Student: Which surface of the target does this antibody Fv cover?

Tutor: It covers a patch of strands and adjoining loops on an SRPBCC family protein from Mycolicibacterium. All structures and outcomes here are computed, not measured.

Student: The target sequence is: MAHVEATALVDRNIDELWREIGPFHAVAEWHPMLARVEGSGDEIGALRAAETRDNQHQVERLIALNPEDHRYRYEIMSTDMPVDHYVGDFSARPEDGQHSTVIWSADFEVTAGDETEVASMVRRFLASGVENLARRYA

The starting design is: VH: QVQLVQSGAEVKKPGASVKVSCKAFGYTFTSHYIHWVRQAPGQGLEWVGWINPDSGDTNYAQKFQGRVTMTRDTSISTAYMELSRLRSDDTAVYYCARENSGEVGLDIWGQGTMVTVSS VL: DIQMTQSPSSVSASVGDRVTIACRASESIKKVLNWYQQRPGKAPQLLIYAASNLHSGVPSRFSGSGSGTDFTLTINSLQPEDFATYYCQQILHTPATFGGGTKLEIK

Folding the sequences together gives this model.
């Protein structure tokens, strides 16, 4: 079981930030590597179907939603990546009234290829997203 | 062998309720969503909703909201669909179907339960 | 709700023919599209998931293609047991809507 995590400090109030990034479907609006996301909404059990610019495809299901904690968790239903039992965890916490930390992590099993290389690829994807959020609100 | 076995046919009067059961065999019941789909005589397939047997979470098509309740009993690997305030246009075969892990397809279907609503 | 439009509503063909059935979604569903076969008096059976992936045990004469809004199911070298009604289904959005069906009749 591999674990990866990316974090970034974002110059944005937690309530304003979460309103913009907290909806499950919104990931393509702020992640620079995603072209489009289609899906059934932002409730537990909702699906999002995503495609990256390099033609990676996946379908993910929202499995936990904790709006008071500014957090959601999801699992991969279908993916082009060599991973299995993939659970993503996306959250933010307030640092003060004008700053928040965004945390994005994943747990998964690598099914083919080098575990370290696959884990680095996943971490770079998560990091690309949260670092873009830091730039966007800078 | 993997299968879903449903309760027998029902005849109801308008205004009554019906509860259809769906018992799972040969797989881990809580690992797969169960969908309910109906088919009126001579008509196509109509999605009613799903239940996550692990959590008990449900999602219903809007036209059934307020009249359908989906439940499960994990101790006997059985899902249920209850439809209330029955009307003649609820006459249909009601299927339960298992969602395939990782592919979002309905890969195993029950044999269907005919529900007839007549005055 | 996502509308799923199948065409044709029925088709007659001979054993050995190639048959193509179309399905259109009213908005993009990416590749989250299933095909089912239903023989008279029987429950539906999954043929294709994720637009193009053959379900286990389904003969290789069946294939699916498409993405976004336009999808096809193709049966190469039609066999007598393929007499049935075929349904597409999108399952990405709720309600998980089905197409109206295509009845395939053997000449």
């Amino acid at each position: 079981m591999a674990h990866v995590e990316a974090t970034a400090l974002v110059d944005r109030n937690i309530d304003e930030l979460w309103r913009e990034i907290g909806p499950f479907h919104a990931v393509a609006e702020w992640h620079p590597m995603l072209a489009r996301v289609e899906g059934s909404g932002d409730e537990i059990g909702a699906l999002r179907a995503a495609e990256t610019r390099d033609n990676q495809h996946q379908v993910e299901r929202l499995i936990a939603l904790n709006p008071e904690d500014h957090r959601y968790r999801y699992e991969i239903m279908s993916t082009d990546m060599p991973v299995d039992h993939y659970v993503g965890d996306f959250s933010a916490r307030p640092e003060d009234g004008q700053h928040s930390t965004v945390i994005w992590s994943a747990d998964f099993e690598v099914t083919a290829g080098d575990e370290t290389e696959v884990a680095s690829m996943v971490r770079r994807f998560l990091a690309s997203g949260v670092e873009n959020l830091a730039r966007r609100y800078a | 062998q993997v299968q879903l076995v449903q309760s027998g046919a029902e005849v109801k009067k308008p205004g009554a309720s019906v509860k259809v059961s769906c018992k799972a065999f040969g797989y881990t019941f809580t690992s797969h969503y169960i969908h309910w789909v109906r088919q009126a005589p001579g008509q196509g397939l109509e999605w009613v909703g799903w239940i996550n047997p692990d959590s008990g979470d449900t999602n219903y098509a809007q036209k059934f909201q307020g009249r359908v309740t989906m439940t499960r009993d994990t101790s006997i690997s059985t899902a249920y669909m209850e439809l209330s305030r029955l009307r003649s246009d609820d006459t249909a075969v009601y299927y339960c179907a298992r969602e395939n892990s990782g592919e979002v397809g309905l890969d195993i279907w029950g044999q269907g339960t005919m529900v007839t609503v007549s005055s | 709700d996502i509308q799923m439009t199948q065409s044709p509503s029925s088709v007659s063909a001979s054993v050995g023919d190639r048959v193509t059935i179309a399905c259109r979604a009213s908005e993009s569903i990416k590749k989250v599209l299933n095909w089912y076969q239903q023989r008279p008096g029987k429950a539906p059976q999954l043929l294709i998931y994720a637009a193009s992936n053959l379900h286990s045990g389904v003969p290789s004469r069946f294939s699916g293609s498409g993405s976004g809004t336009d999808f096809t199911l193709t049966i190469n070298s039609l066999q007598p047991e393929d007499f049935a009604t075929y349904y597409c289904q999108q399952i990405l959005h709720t309600p998980a809507t089905f197409g109206g069906g295509t009845k395939l009749e053997i000449k």

Numbering runs sequentially along each chain. Heavy-chain S101 and light-chain K31 make no steady contact with the target. Is heavy-chain S101->H + light-chain K31->R better, worse or the same for binding?

Tutor: Better, by prediction, so this becomes the working design. The histidine rests against target M77 and the arginine against target H57. Longer reach probably helps, though neither mutation can take the credit alone.

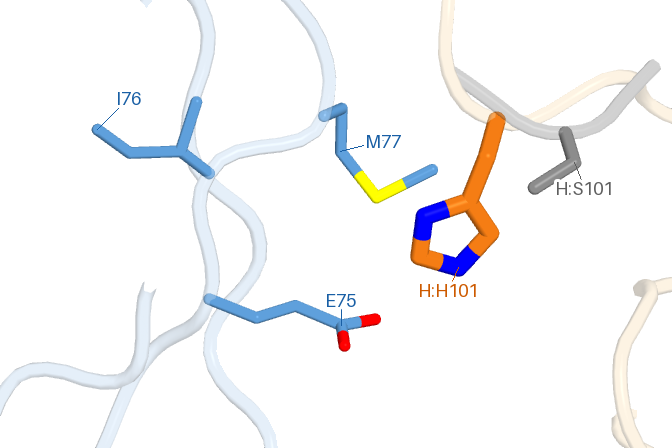
Heavy-chain S101->H beside target E75, I76 and M77, with the old side chain gray, the new one orange and target residues blue. These views use one predicted model apiece and draw its polar contacts as dashes; a bond that most other predictions lack is treated as absent in the text.

Student: Heavy-chain H101 and V104 both touch target M77. Is heavy-chain H101->L + V104->P tolerated without loss of affinity?

Tutor: No, predicted affinity falls sharply, and no reliable bound arrangement emerges. Proline restricts the backbone and may distort CDR-H3, but the leucine could also contribute.

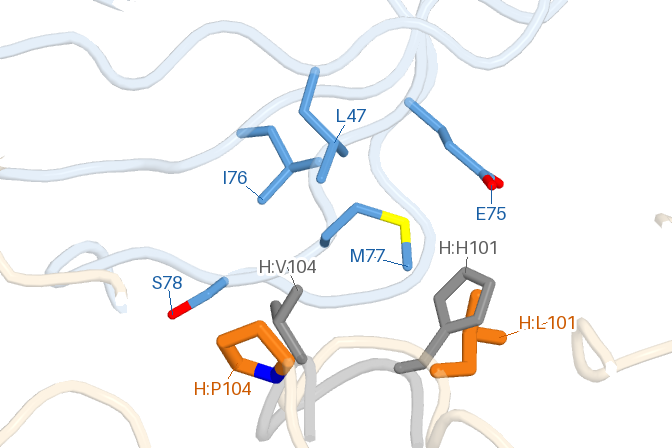
Heavy-chain H101->L + V104->P overlaid on the earlier pose, with target L47 and E75 to S78.

Student: Light-chain V32 grazes target A49 and V59, and light-chain H93 lies against target G39. What would you expect from light-chain V32->Y + H93->D?

Tutor: Expect much weaker binding. The mutant cannot be placed with confidence. Tyrosine may be too bulky, or aspartate may be repelled by nearby target E38.

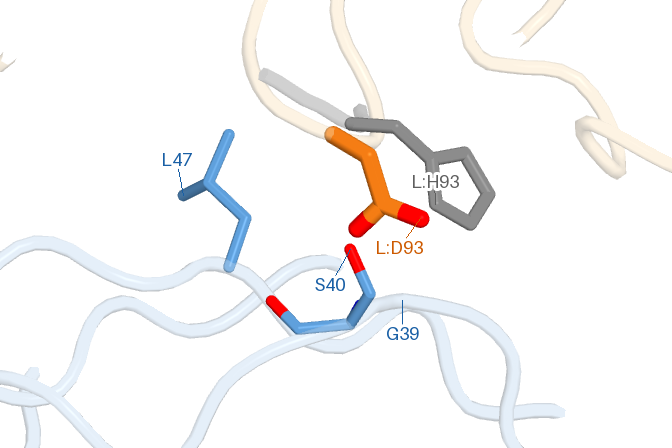
Light-chain H93->D overlaid on the earlier pose, with target G39, S40 and L47.

Student: Would heavy-chain V104->P alone, replacing the valine against target M77, bind any differently from the working design?

Tutor: Yes, far more weakly in the prediction, again without a dependable pose. Proline alone is enough to do harm, perhaps by bending the loop or removing its backbone NH.

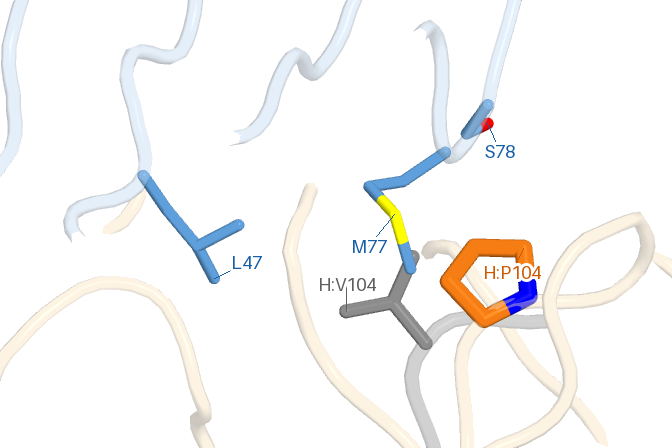
Heavy-chain V104->P with target L47, M77 and S78.

Student: Light-chain R31 touches target H57, while light-chain L92 nestles among target E38, G39, L47, R48 and A49. Does light-chain R31->T + L92->Q bind more poorly, as my colleague thinks?

Tutor: Yes, predicted binding is far poorer, and the placement is uncertain. A polar amide may suit the leucine's niche badly, although the threonine's effect is not separated out.

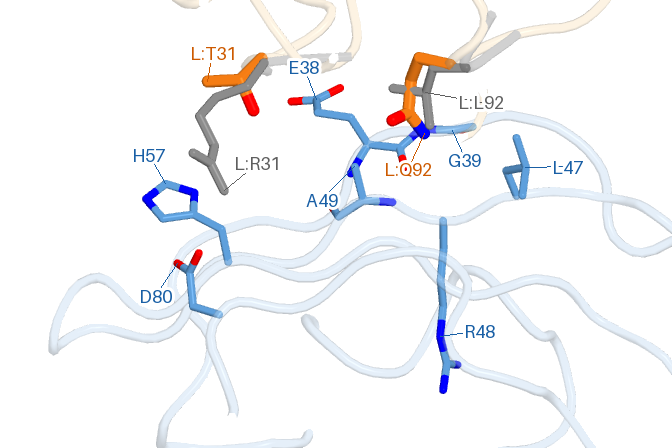
Light-chain R31->T + L92->Q overlaid on the earlier pose, with target residues including E38, L47, A49 and H57.

Student: Light-chain K30 touches target R36, E38 and A49, hydrogen-bonds to the R36 backbone and forms a salt bridge with target E51. Is light-chain K30->L better, worse or the same?

Tutor: Far better, as modelled, and it joins the working design. Leucine gives up both polar bonds, keeps the packing and adds target A50, while heavy-chain V104 gains target V59. The alanines and the hydrocarbon stems of the charged target residues probably make this patch more hydrophobic than it looks.

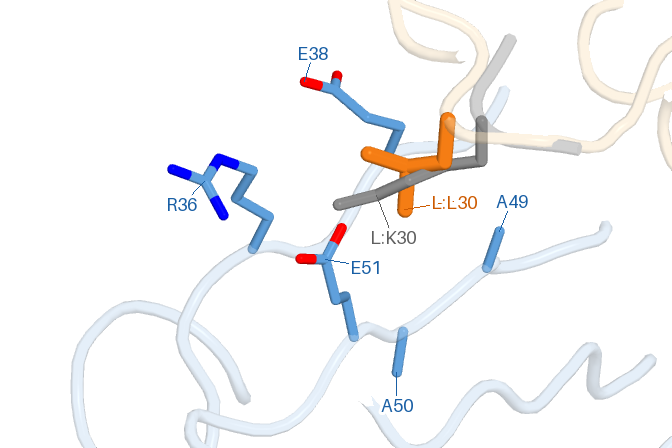
Light-chain K30->L with target R36, E38, A49, A50 and E51.

Student: Light-chain R31 meets target H57, and light-chain H93 now meets target G39 and S40. Is light-chain R31->K + H93->F tolerated without loss of affinity?

Tutor: Yes, with predicted affinity about unchanged. Lysine keeps target H57, and phenylalanine adds target E38 to the histidine's contacts. Each seems an adequate substitute, but the working design stays as it is.

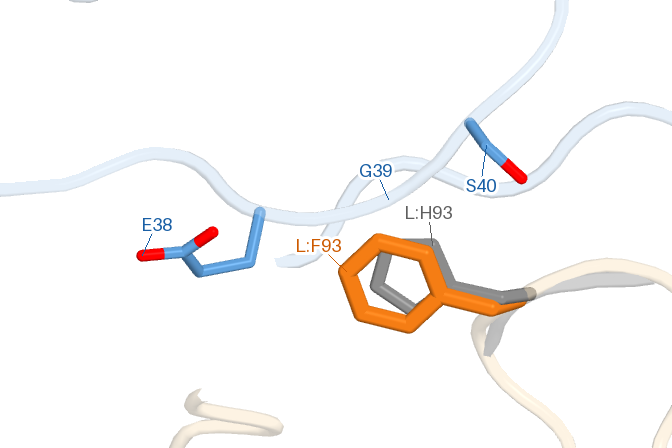
Light-chain H93->F with target E38, G39 and S40.

Student: Heavy-chain H101 leans on target M77, and heavy-chain G102 bonds to it backbone to backbone. What would you expect from heavy-chain H101->M + G102->L?

Tutor: Expect much weaker binding. Methionine only brushes target M77, and leucine skims target M77, S78 and D84 without the hydrogen bond. The loop probably cannot lie as close with these side chains.

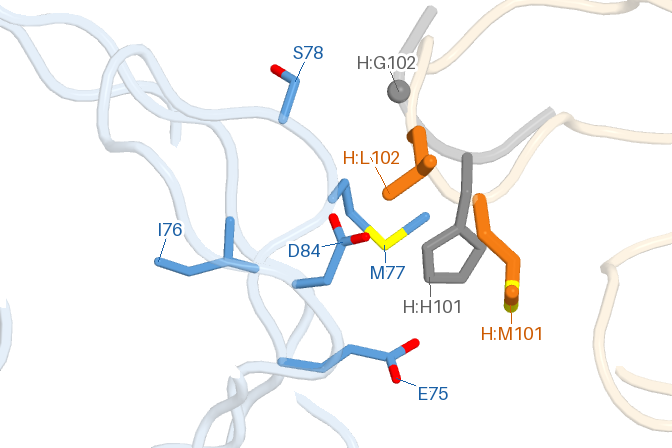
Heavy-chain H101->M + G102->L with target E75 to S78 and D84.

Student: Light-chain L92 still occupies its niche around target L47 and A49. Would light-chain L92->F change binding?

Tutor: Yes, it is predicted to bind far more weakly. Phenylalanine keeps the same neighbours, and its backbone hydrogen-bonds to target S40. However, heavy-chain Y33 loses target G45, heavy-chain V104 loses target V59, and light-chain S28 loses target E38. The larger ring may lever the rest of the interface away.

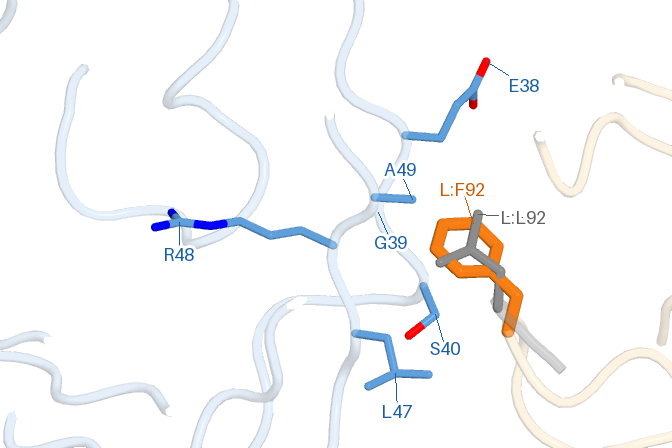
Light-chain L92->F with target E38 to S40 and L47 to A49.

Student: Neither heavy-chain G105 nor light-chain I29 steadily touches the target. My colleague thinks heavy-chain G105->A + light-chain I29->L binds more poorly. Is that true?

Tutor: No, computed binding is stronger, and both mutations are carried forward. Neither new residue makes steady contact. Elsewhere, heavy-chain N59 gains a hydrogen bond to target E43, and heavy-chain V104 loses target M77. Direct contacts do not explain the gain; the loops may settle differently.

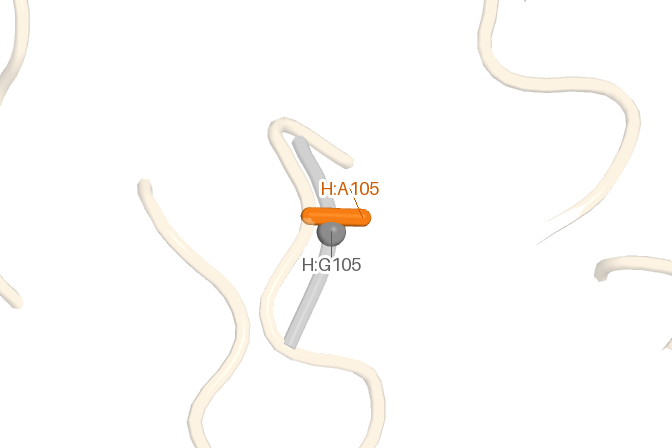
Heavy-chain G105->A, with no target residue near enough to draw.

Student: Heavy-chain G102 now only grazes target M77 and S78, and light-chain R31 still touches target H57. Is heavy-chain G102->S + light-chain R31->S better, worse or the same?

Tutor: About the same by prediction, so neither is kept. The heavy-chain serine grazes the same residues, the light-chain serine loses target H57, and heavy-chain V104 regains target M77. The arginine's contact may be dispensable, or its loss may be offset.

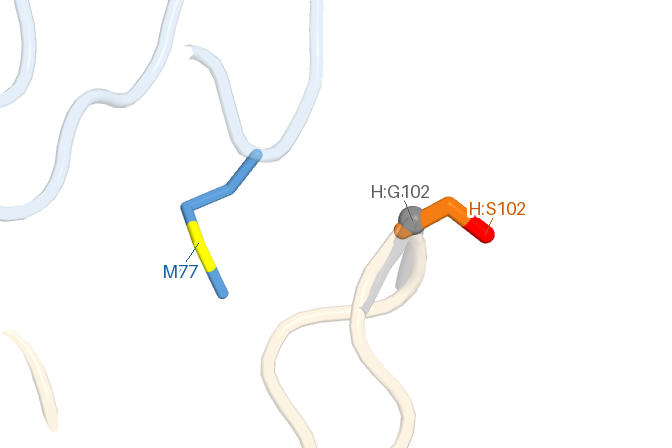
Heavy-chain G102->S with target M77.

Student: Light-chain S28 sits against target E38, which also borders the niche holding light-chain L92. Is light-chain S28->K + L92->W tolerated?

Tutor: No, much of the predicted affinity is lost, and no trustworthy pose remains. Tryptophan probably overfills the niche, though the lysine may matter too.

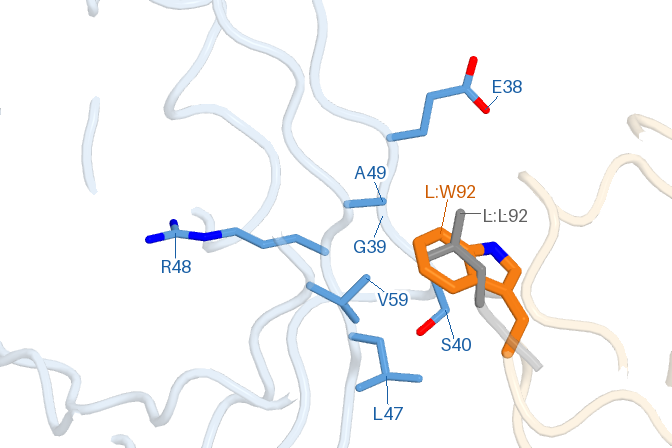
Light-chain L92->W with target E38 to S40, L47 to A49 and V59.

Student: Heavy-chain N59 hydrogen-bonds to target E43. What would you expect from heavy-chain N59->H + light-chain L92->W, replacing that same nestled leucine?

Tutor: Expect far weaker binding, with the complex too uncertain to read contacts from. The tryptophan shared with the previous mutant is the likely cause, but it is never isolated.

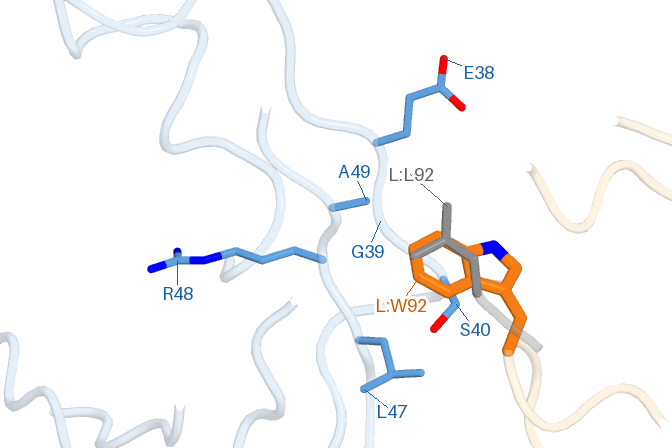
Light-chain L92->W with target E38 to S40 and L47 to A49.

Student: Light-chain L30 covers target R36, E38, A49 and A50, and light-chain R31 meets target H57. Would light-chain L30->Y + R31->A bind any differently?

Tutor: Yes, more weakly, as modelled. Tyrosine instead touches and hydrogen-bonds to target H57, while alanine makes no steady contact. Heavy-chain W50 gains target I44, and light-chain S28 hydrogen-bonds to target E38, but these apparently do not repay vacating the leucine's patch.

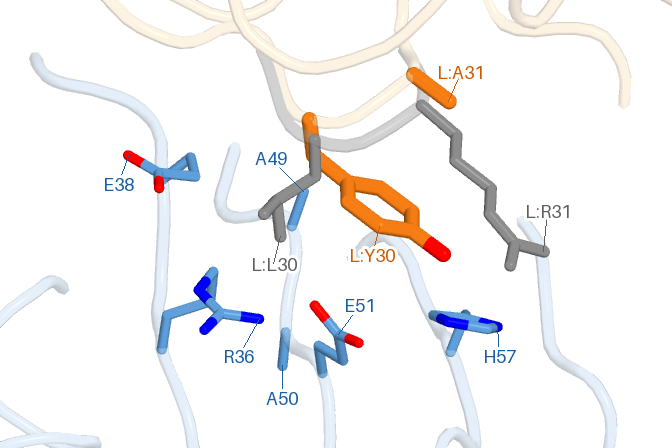
Light-chain L30->Y + R31->A with target R36, E38, A49 to E51 and H57.

Student: The backbone of light-chain T94 hydrogen-bonds to target S40, beside the niche of light-chain L92. Does light-chain L92->F + T94->L bind more poorly, as my colleague suspects?

Tutor: Yes, far more poorly in the prediction. Phenylalanine retains the leucine's neighbours and adds a backbone bond to target S40. But light-chain L94 only brushes that serine, and light-chain H93 loses its hydrogen bond to it. Crowding by the ring is again plausible.

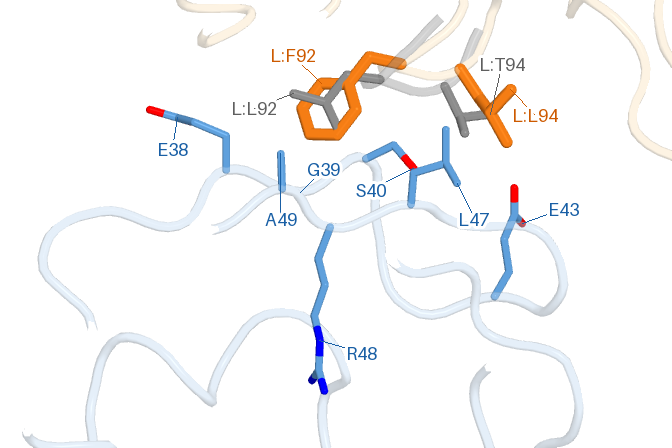
Light-chain L92->F + T94->L with target E38 to S40, E43 and L47 to A49.

Student: With heavy-chain N59 bonded to target E43 and light-chain L92 in its niche, is heavy-chain N59->V + light-chain L92->S better, worse or the same?

Tutor: Worse, by prediction. Valine touches target E43 without the bond, and serine trades the leucine's packing for hydrogen bonds to target E38 and S40. Light-chain L30 and H93 also gain bonds to target E38, but light-chain S28 loses its contact there and heavy-chain V104 loses target V59. Extra hydrogen bonds seem a poor replacement for a filled niche, though the valine may share the blame.

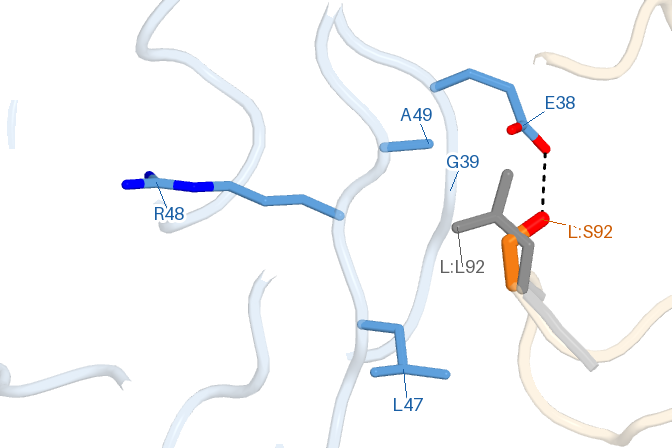
Light-chain L92->S with target E38, G39 and L47 to A49.

Student: Which design comes out best overall?

Tutor: The one carrying heavy-chain S101->H + G105->A and light-chain I29->L + K30->L + K31->R, which is predicted to bind far better than the start, with a confidently modelled interface.

Its sequence is: VH: QVQLVQSGAEVKKPGASVKVSCKAFGYTFTSHYIHWVRQAPGQGLEWVGWINPDSGDTNYAQKFQGRVTMTRDTSISTAYMELSRLRSDDTAVYYCARENHGEVALDIWGQGTMVTVSS VL: DIQMTQSPSSVSASVGDRVTIACRASESLLRVLNWYQQRPGKAPQLLIYAASNLHSGVPSRFSGSGSGTDFTLTINSLQPEDFATYYCQQILHTPATFGGGTKLEIK

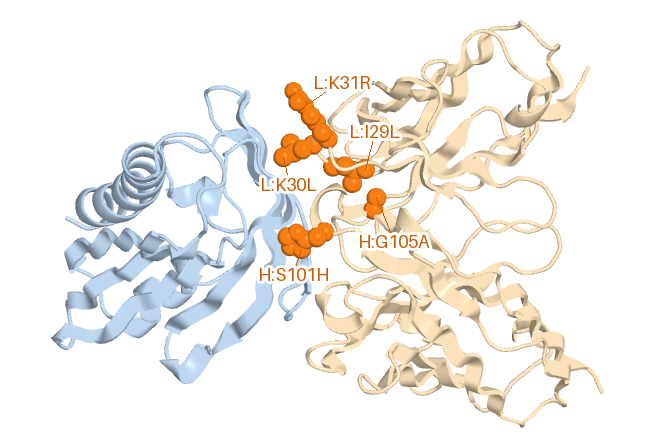
The whole final complex, with the target pale blue, the binder pale orange and side chains that differ from the start as orange spheres.

Student: So what does this target want from a binder?

Tutor: The predictions favor leucine at light-chain 30 and 92, both against the surface around target E38 and A49. Light-chain H93 and T94 hold the target loop at S40, and light-chain R31 reaches target H57, although light-chain 31 and 93 accept some substitutes.

Heavy-chain Y33 and W50 set aromatic rings against target G45, and heavy-chain E99 pairs its charge with target R61, though none of these is varied here. Heavy-chain N59 offers a hydrogen bond to target E43, while heavy-chain H101 and V104 meet the hydrophobic target residues M77 and V59.

The predictions disfavor lysine at light-chain 30, proline at heavy-chain 104 and aromatic bulk at light-chain 92. On the evidence of paired mutations only, they also argue against polar residues at light-chain 92 and against methionine with leucine at heavy-chain 101 and 102.